A tryptophan near the N-terminus marks one end of the binding site on this target, the C-terminal domain-containing bacterial protein annotated as Tle cognate immunity protein 4. From there the site runs across several acidic side chains to a stretch of loops bearing leucine, proline and tyrosine. The complexes discussed here are all models, so every binding outcome is a prediction and none is a measurement.

Target sequence: MNEGWQHDDYLIVFTQQESVAAMSAYRFDHYLPGYTLLGLKNWDDFIVINASGVMLTVPTVPLDGSYAAPFELPAQISLEADPRFSGKIKWQLKPLAFGGDPTDDTNLAWISHEQHAELVVWWNAQYKSAKAQPSNS

Starting binder, a helical miniprotein of 81 residues: MSKSERREARAGIKSAFKQYLIQYPGDHLLVILLALAFARAYASKLSEEDAEEVAEIYEEIRDRYEEVLAEGGDPYVYLSQ

Structure prediction before any mutation:
Amino acid sequence: MNEGWQHDDYLIVFTQQESVAAMSAYRFDHYLPGYTLLGLKNWDDFIVINASGVMLTVPTVPLDGSYAAPFELPAQISLEADPRFSGKIKWQLKPLAFGGDPTDDTNLAWISHEQHAELVVWWNAQYKSAKAQPSNS
Amino acid sequence: MSKSERREARAGIKSAFKQYLIQYPGDHLLVILLALAFARAYASKLSEEDAEEVAEIYEEIRDRYEEVLAEGGDPYVYLSQ
Repeated sequence: MNEGWQHDDYLIVFTQQESVAAMSAYRFDHYLPGYTLLGLKNWDDFIVINASGVMLTVPTVPLDGSYAAPFELPAQISLEADPRFSGKIKWQLKPLAFGGDPTDDTNLAWISHEQHAELVVWWNAQYKSAKAQPSNS
Repeated sequence: MSKSERREARAGIKSAFKQYLIQYPGDHLLVILLALAFARAYASKLSEEDAEEVAEIYEEIRDRYEEVLAEGGDPYVYLSQ
């Protein structure tokens, strides 16, 4: 994989082989069928191509096509390395979208790609479960 | 702050805006205020000079967010680019 800063965005770009493995690990068959995974943008978004060939971002959590947004990569990508982040993914232990506390220093970790996929799948299962059951107010 | 540190702060604050907008769709004042609280928490561990740079980054993003809204656009798209 190739990673670093493209202007103001930190990109992680998968090889084709890495993309296939990552799509299996993140359960794209379940959450985004028909999408192809290209990489990560700023740790919190997947860069994807939909079935029609359109490049988009989708949050890693919630992994739902309704939150897709247009995105473009230039034909030539020049990634500026940042050794602080190499091989790691920034992760909020309780995501902000689920009410995670940004003032809590212990709610932030730098994790491996394998750990990230496990957590993303777990939180997406929580999201899907909550979406299927209306909240009691 | 270094160039890398400024880019990291910008990415974090934009991500916070996006996540709060997912959680509170259409409540833009609340999103702006929650993102401000996020930016202040981010800055609280920094020197006074660096905290001022983070505040400037927050204000740039908030101003663009509000400008997109005033133009009838979708701030979620802006935050995703």

The binder lays helix 1 along the site, from the target's Trp5 past Asp44 and Asp45 to Leu96. Helix 2 meets the target loop around Pro102, and helix 4 meets the loop around Tyr67. Each trial mutates the binder and is compared with the current lead, which at first is the starting design.

Trial 1 changes serine 15 to valine, isoleucine 22 to valine and serine 80 to asparagine. Ser15 hydrogen-bonds to the target's Asp44, Ile22 rests against its Pro62 and Tyr67, and the backbone of Ser80 bonds to its Lys41. The predicted effect on affinity is detrimental, and the lead is unchanged. Val22 keeps the same partners, while Asn80 keeps the backbone bond, adds a hydrogen bond to the target's Thr57 and touches Ala69. Val15 sits against Asp44 but cannot bond to it. Leaving that carboxylate beside a nonpolar group is a plausible cost, though the mutations are not separated.

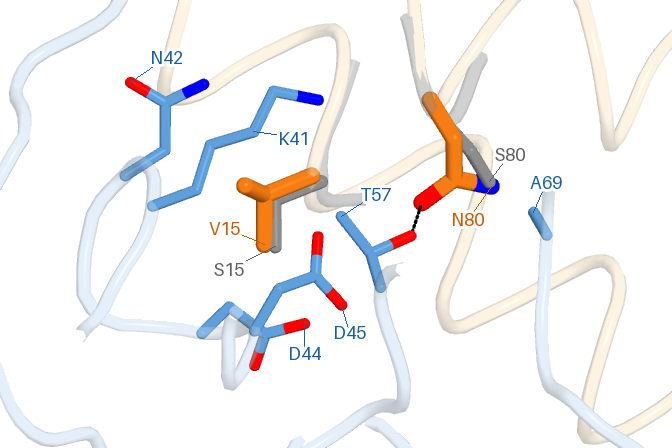
Serine 80 to asparagine and serine 15 to valine near the target's Lys41, Asp44, Thr57 and Ala69, with old side chains in gray, new ones in orange and target residues in blue. Throughout, dashed lines are the polar contacts of just the one model drawn; the discussion ignores those that don't recur across predictions.

Trial 2 changes isoleucine 22 to phenylalanine and tyrosine 76 to aspartate. Both original residues lean on the target's Tyr67, and Tyr76 also hydrogen-bonds to its backbone. The pair appears strongly unfavorable to predicted binding and is dropped. The model finds no reliable placement for this binder. Phenylalanine may crowd the space beside the target's Pro62, or aspartate may be a poor substitute for a ring on this largely nonpolar patch.

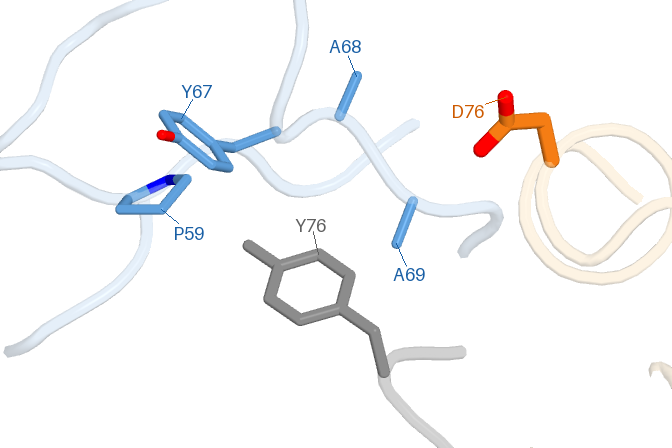
Tyrosine 76 to aspartate, overlaid on the lead's pose, near the target's Pro59, Tyr67 and Ala69.

Trial 3 changes arginine 7 to glutamate, tyrosine 76 to valine and serine 80 to valine. Besides the helix 4 contacts already described, this involves Arg7, which lies against the target's Trp5 and Asp8, bonds to the His7 backbone and forms a salt bridge with Glu80. The set is a large predicted loss for binding. The pose becomes uncertain, so new contacts cannot be read. A negative charge between the target's Asp8 and Glu80 would probably be repelled, and losing the Tyr76 ring may add to the cost.

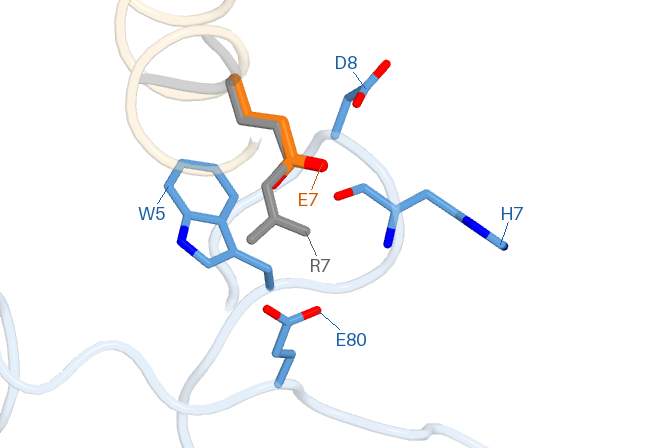
Arginine 7 to glutamate, overlaid on the lead's pose, near the target's Trp5, His7, Asp8 and Glu80.

Trial 4 changes arginine 7 to asparagine, glutamine 23 to glutamate and phenylalanine 38 to lysine. Arg7 sits by the target's Trp5, Gln23 touches its Ala97, and Phe38 covers its Leu96 and Pro102. The expected effect on affinity is severely detrimental. No dependable complex emerges. Asparagine lacks the reach and charge of arginine, and the other mutations bring charges to a nonpolar loop, so any of them could be responsible.

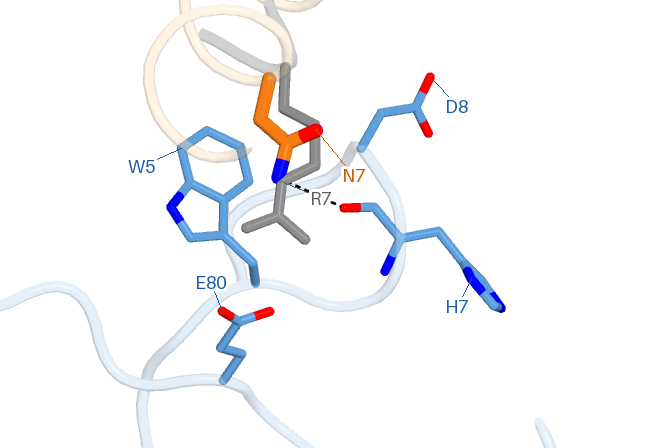
Arginine 7 to asparagine beside the target's Trp5, His7, Asp8 and Glu80.

Trial 5 changes only alanine 11 to asparagine, where the binder's methyl group meets the target's Asn42. In the model, this proves highly unfavorable to binding. Asn11 hydrogen-bonds to the target's Asn42 and Asp8 backbone, but the binder's Arg10 loses its contact and salt bridge with Asp8. The likely reading is that helix 1 approaches closely here, and that a larger side chain disturbs the fit by more than its new bonds repay.

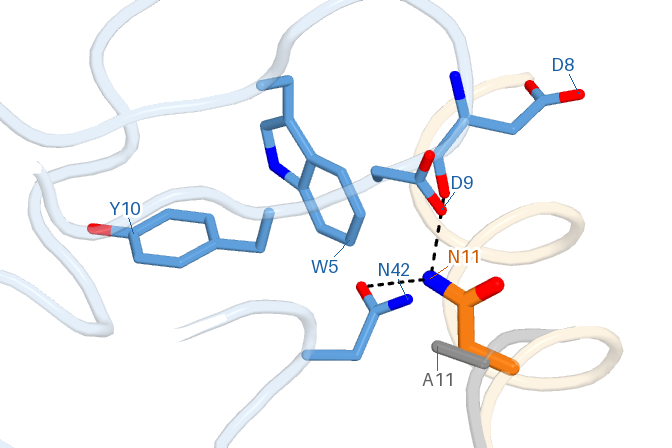
Alanine 11 to asparagine among the target's Trp5, Asp8, Asp9 and Asn42.

Trial 6 changes glutamine 19 to isoleucine. Gln19 touches the target's Leu96 and hydrogen-bonds to the backbone of Leu96 and Ala97. The mutation is a major loss for computed binding. Ile19 touches both residues but bonds to neither. The binder's Gln23 picks up a bond to the Leu96 backbone, while its Tyr20 loses contact with that leucine. Although the loop has nonpolar side chains, its backbone apparently needs a polar partner at this position.

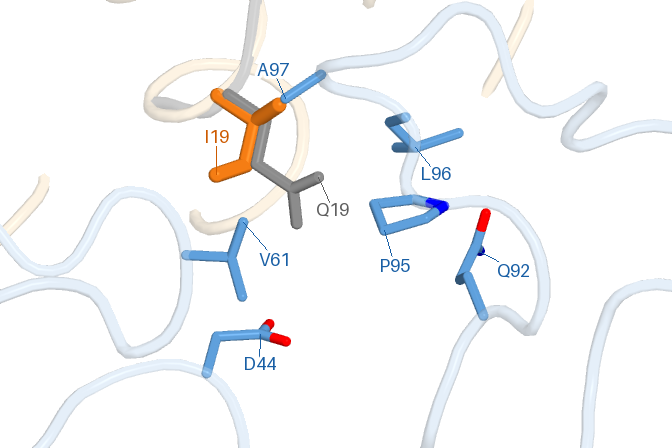
Glutamine 19 to isoleucine near the target's Val61, Leu96 and Ala97.

Trial 7 changes lysine 18 to methionine. Lys18 forms a salt bridge with the target's Asp45. The predicted effect on affinity is sharply detrimental, and the binder no longer has a well-defined position. Methionine offers similar length and flexibility without the charge, which suggests that the ion pair is what matters.

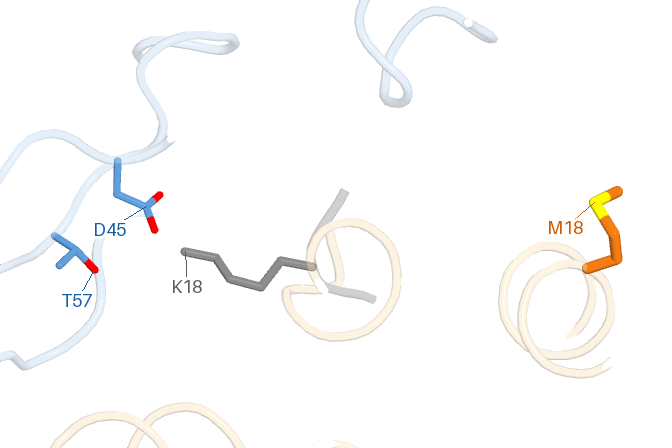
Lysine 18 to methionine, overlaid on the lead's pose, near the target's Asp45 and Thr57.

Trial 8 changes serine 15 to arginine and alanine 41 to glutamate. Ser15 bonds to the target's Asp44, and Ala41 lies against its Thr103. Together they look very unfavorable to modeled binding, so the starting design remains the lead. The docking is too uncertain to interpret. Arginine might seem a natural partner for Asp44, but both mutations put long side chains where short ones reach the target, and either may overfill the space.

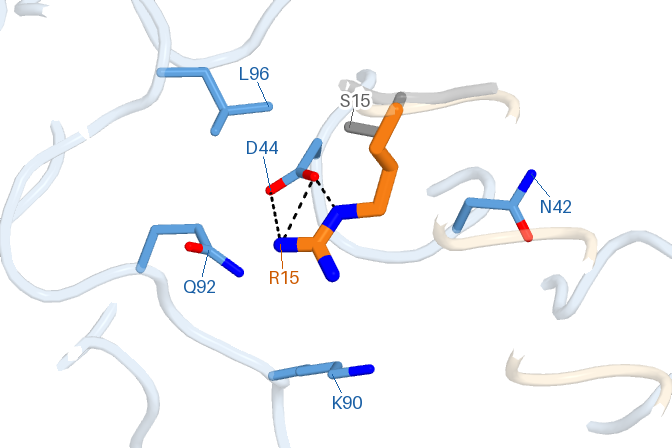
Serine 15 to arginine near the target's Asn42, Asp44, Lys90 and Leu96.

Trial 9 changes leucine 29 to glutamate in helix 2, at a position with no persistent target contact. The mutation is a predicted gain for binding, and this variant becomes the current lead. Glu29 also stays clear of the target, so contacts do not explain the result. An effect on the binder's own fold or surface is possible.

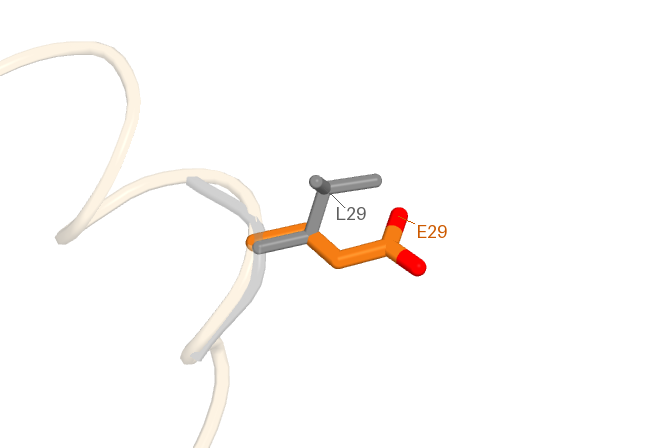
Leucine 29 to glutamate, with no target residue near enough to show.

Trial 10 changes glycine 12 to aspartate, leucine 30 to lysine and glutamate 66 to leucine. Gly12 only grazes the target's Lys90, and the other two make no lasting contact. The expected effect on affinity is beneficial, and all three are carried forward. Asp12 lies against Lys90 and forms a salt bridge with it. The binder's Glu8 now also pairs with Lys90 and touches the target's Trp43, while Gln19 bonds to the target's Asp44. Charge pairing around Lys90 is an attractive explanation, but Lys30 and Leu66, though still off the interface, may contribute.

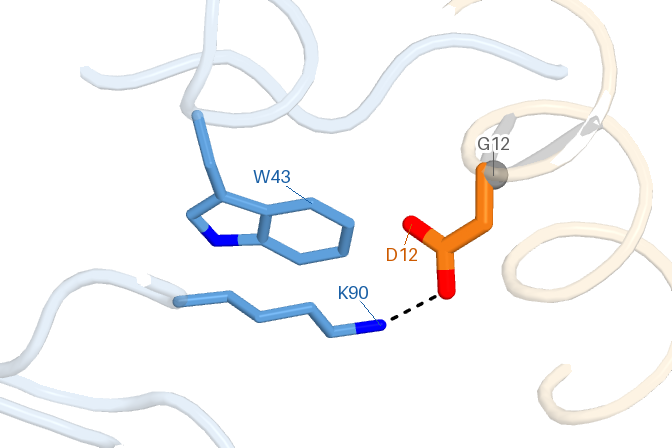
Glycine 12 to aspartate beside the target's Trp43 and Lys90.

Trial 11 changes serine 15 to asparagine and alanine 16 to valine. Ser15 bonds to the target's Asp44, and Ala16 just brushes its Leu96. Placed in the current lead, the pair seems favorable to predicted binding, and both are kept. Asn15 preserves the Asp44 bond, sits against that residue and reaches the target's Asn42 backbone. Val16 nestles against the target's Leu96 and Pro102.

Nearby, the binder's Gln19 trades its bonds to Asp44 and the Leu96 backbone for one to the target's Val61 backbone, and Gln23 takes up the Leu96 bond. Arg10 gains a salt bridge to the target's Asp8, while Asp12 keeps its salt bridge but fits less snugly against Lys90. Each mutation adds modest bulk of a kind that matches its surroundings, which probably helps, though their shares are unknown.

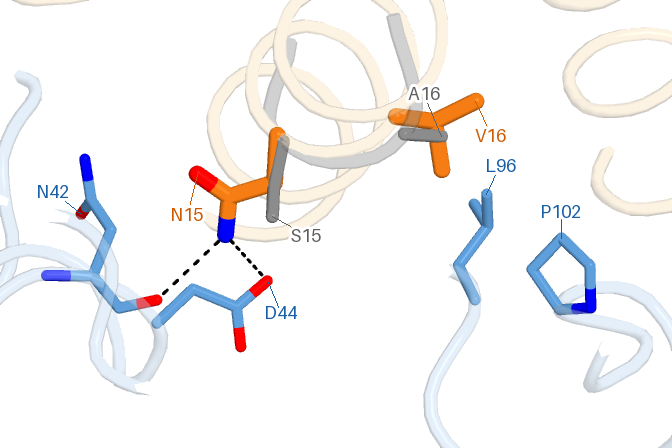
Serine 15 to asparagine and alanine 16 to valine near the target's Asn42, Asp44, Leu96 and Pro102.

Trial 12 changes serine 4 to asparagine, glutamate 8 to lysine and phenylalanine 38 to isoleucine. In the current lead, Ser4 bonds to the target's Asp82 and Arg84. Glu8 lies against its Trp5, Trp43 and Phe85 and pairs with Arg84 and Lys90, and Phe38 touches its Pro102 and Thr103. The combination is a large predicted loss for binding and is discarded.

Asn4 keeps the Asp82 bond and touches Trp5 but gives up Arg84, and Ile38 retains its partners. Lys8 keeps the aromatic contacts and adds the target's Trp110, yet forms neither salt bridge. The binder's Lys3 and Gln81 gain polar contacts, while Asn15, Val16 and Gln19 lose some of their hold. Charge reversal beside Arg84 and Lys90 is the likeliest cause, although it is not tested alone.

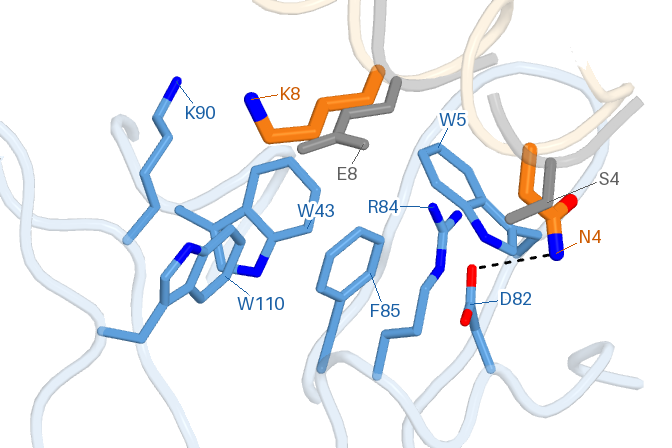
Glutamate 8 to lysine and serine 4 to asparagine near the target's Trp5, Asp82, Arg84, Phe85 and Lys90.

Trial 13 changes arginine 7 to glutamine and phenylalanine 38 to methionine. Arg7 now forms salt bridges with the target's Asp8 and Glu80, and Phe38 rests on its Pro102 and Thr103. The computed effect on affinity is strongly detrimental, with no trustworthy pose. Even these fairly mild substitutions remove a charge and a ring, and either could matter.

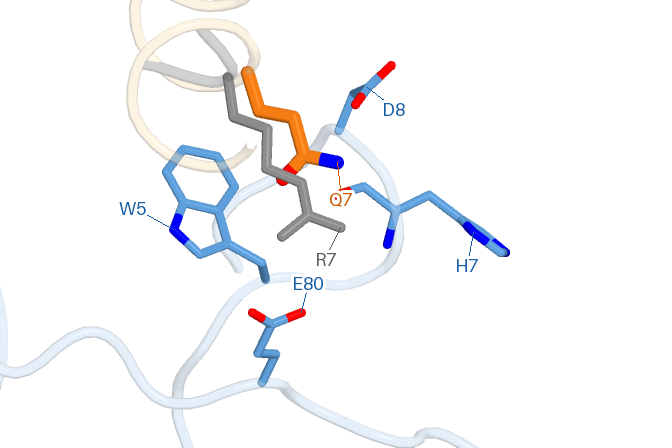
Arginine 7 to glutamine, overlaid on the lead's pose, near the target's Trp5, Asp8 and Glu80.

Trial 14 changes alanine 11 to glutamate and glutamine 23 to methionine. Ala11 meets the target's Asn42, while Gln23 touches its Leu96 and bonds to that residue's backbone. The pair appears highly unfavorable to predicted binding. The model cannot settle on a complex. Glutamate fits the crowding suspected in trial 5 and adds negative charge near the target's Asp8, while methionine cannot supply the backbone bond.

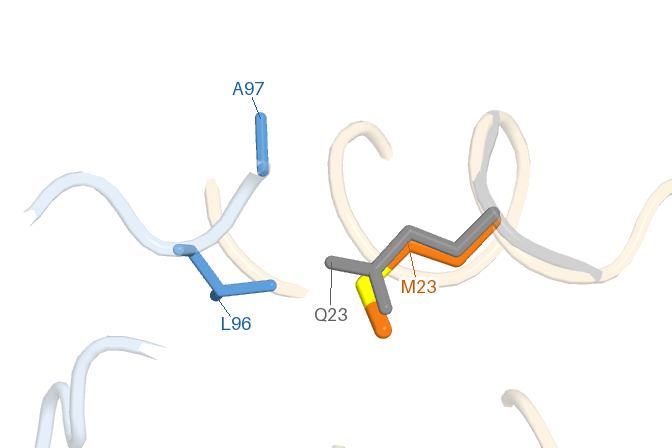
Glutamine 23 to methionine, overlaid on the lead's pose, beside the target's Leu96 and Ala97.

Trial 15 changes lysine 45 to arginine and tyrosine 76 to phenylalanine. Lys45 pairs with the target's Asp105 and bonds to its Thr103 backbone. Tyr76 lies against the target's Tyr67 and Ala69 and bonds to the Tyr67 backbone. The pair is predicted to be roughly binding-neutral, and the lead stands. Arg45 keeps the backbone bond and still touches Asp105, without the salt bridge. Phe76 keeps the ring contacts, and the binder's Asp12 settles against the target's Lys90 again. The ring at position 76 probably matters more than its hydroxyl.

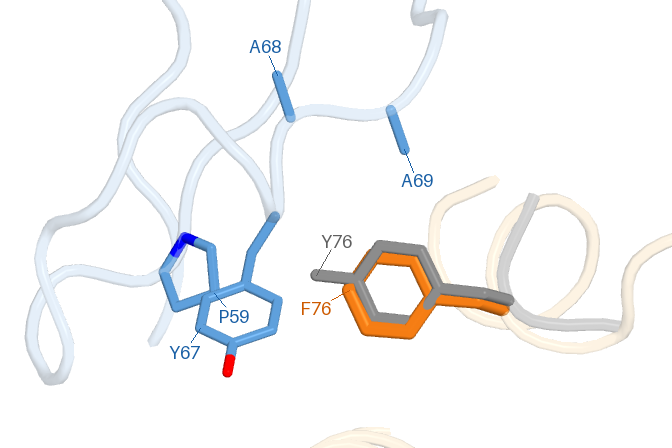
Tyrosine 76 to phenylalanine near the target's Pro59, Tyr67 and Ala69.

Trial 16 changes arginine 7 to asparagine, arginine 10 to asparagine and alanine 11 to leucine. Both arginines pair with the target's Asp8, Arg7 also engages its Trp5, His7 and Glu80, and Ala11 meets its Asn42. The expected effect on affinity is severely detrimental. No convincing bound arrangement is found. The variant strips positive charge from an acidic patch and enlarges position 11, and both plausibly contribute.

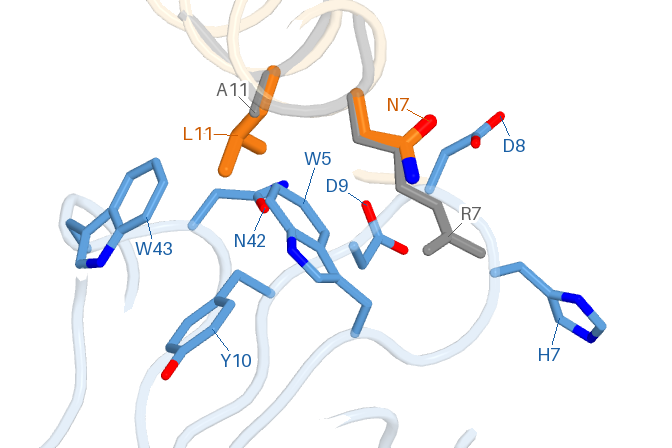
Arginine 7 to asparagine and alanine 11 to leucine, overlaid on the lead's pose, near the target's Trp5, Asp8 and Asn42.

Trial 17 changes isoleucine 22 to valine and glutamine 81 to lysine. Ile22 rests against the target's Pro62 and Tyr67, while the terminal Gln81 only skims its Asp9, Lys41, Pro70 and Phe71. These mutations seem inconsequential for predicted binding and are not adopted. Val22 keeps its partners, and the Lys81 backbone bonds to the target's Lys41. The binder's Lys18 gains a bond to the target's Thr57, while Val16 loses touch with Leu96. Valine appears tolerable at position 22, which hints that the loss in trial 1 arises at position 15 or 80.

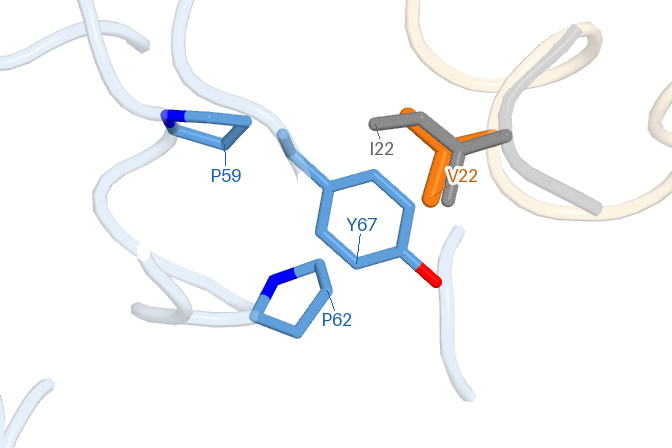
Isoleucine 22 to valine beside the target's Pro59, Pro62 and Tyr67.

The best design overall is the one from trial 11. It carries Asp12, Asn15, Val16, Glu29, Lys30 and Leu66, has a confidently modeled interface, and is predicted to bind far better than the starting design.

Final sequence: MSKSERREARADIKNVFKQYLIQYPGDHEKVILLALAFARAYASKLSEEDAEEVAEIYEEIRDRYLEVLAEGGDPYVYLSQ

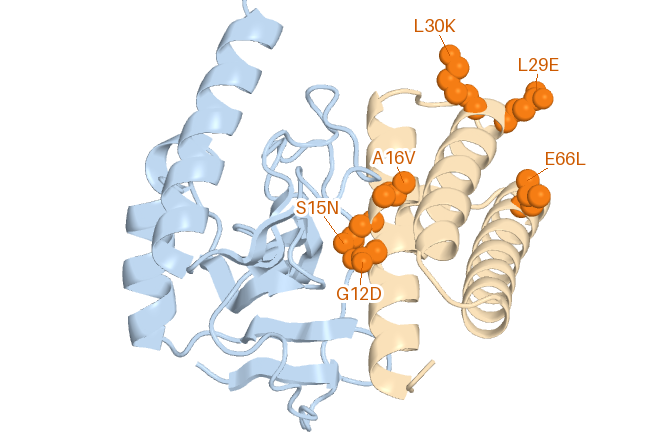
The final complex, with the target in pale blue, the binder in pale orange and side chains that differ from the start as orange spheres.

The predictions favor a binder whose first helix matches the target's charges in turn. That means arginines at binder positions 7 and 10 for the target's Asp8 and Glu80, acids at 8 and 12 for its Arg84 and Lys90, and lysine at 18 for its Asp45. Between these, they favor alanine at 11, a compact hydrogen-bonding residue such as asparagine at 15, and glutamines at 19 and 23 to meet the target's backbone. Nonpolar contact comes from valine at 16 and phenylalanine at 38 along the target's Leu96 to Thr103 loop, and from isoleucine or valine at 22 with an aromatic ring at 76 beside its Tyr67.

The clearest things to avoid, each tested alone, are growing position 11 to asparagine, removing the charge at 18 and putting isoleucine in place of the amide at 19. Every variant that replaces Arg7, Glu8 or Phe38 also fares much worse in the models, though always alongside other mutations. Positions away from the target deserve attention too, since glutamate at 29 improves predicted binding without any steady contact.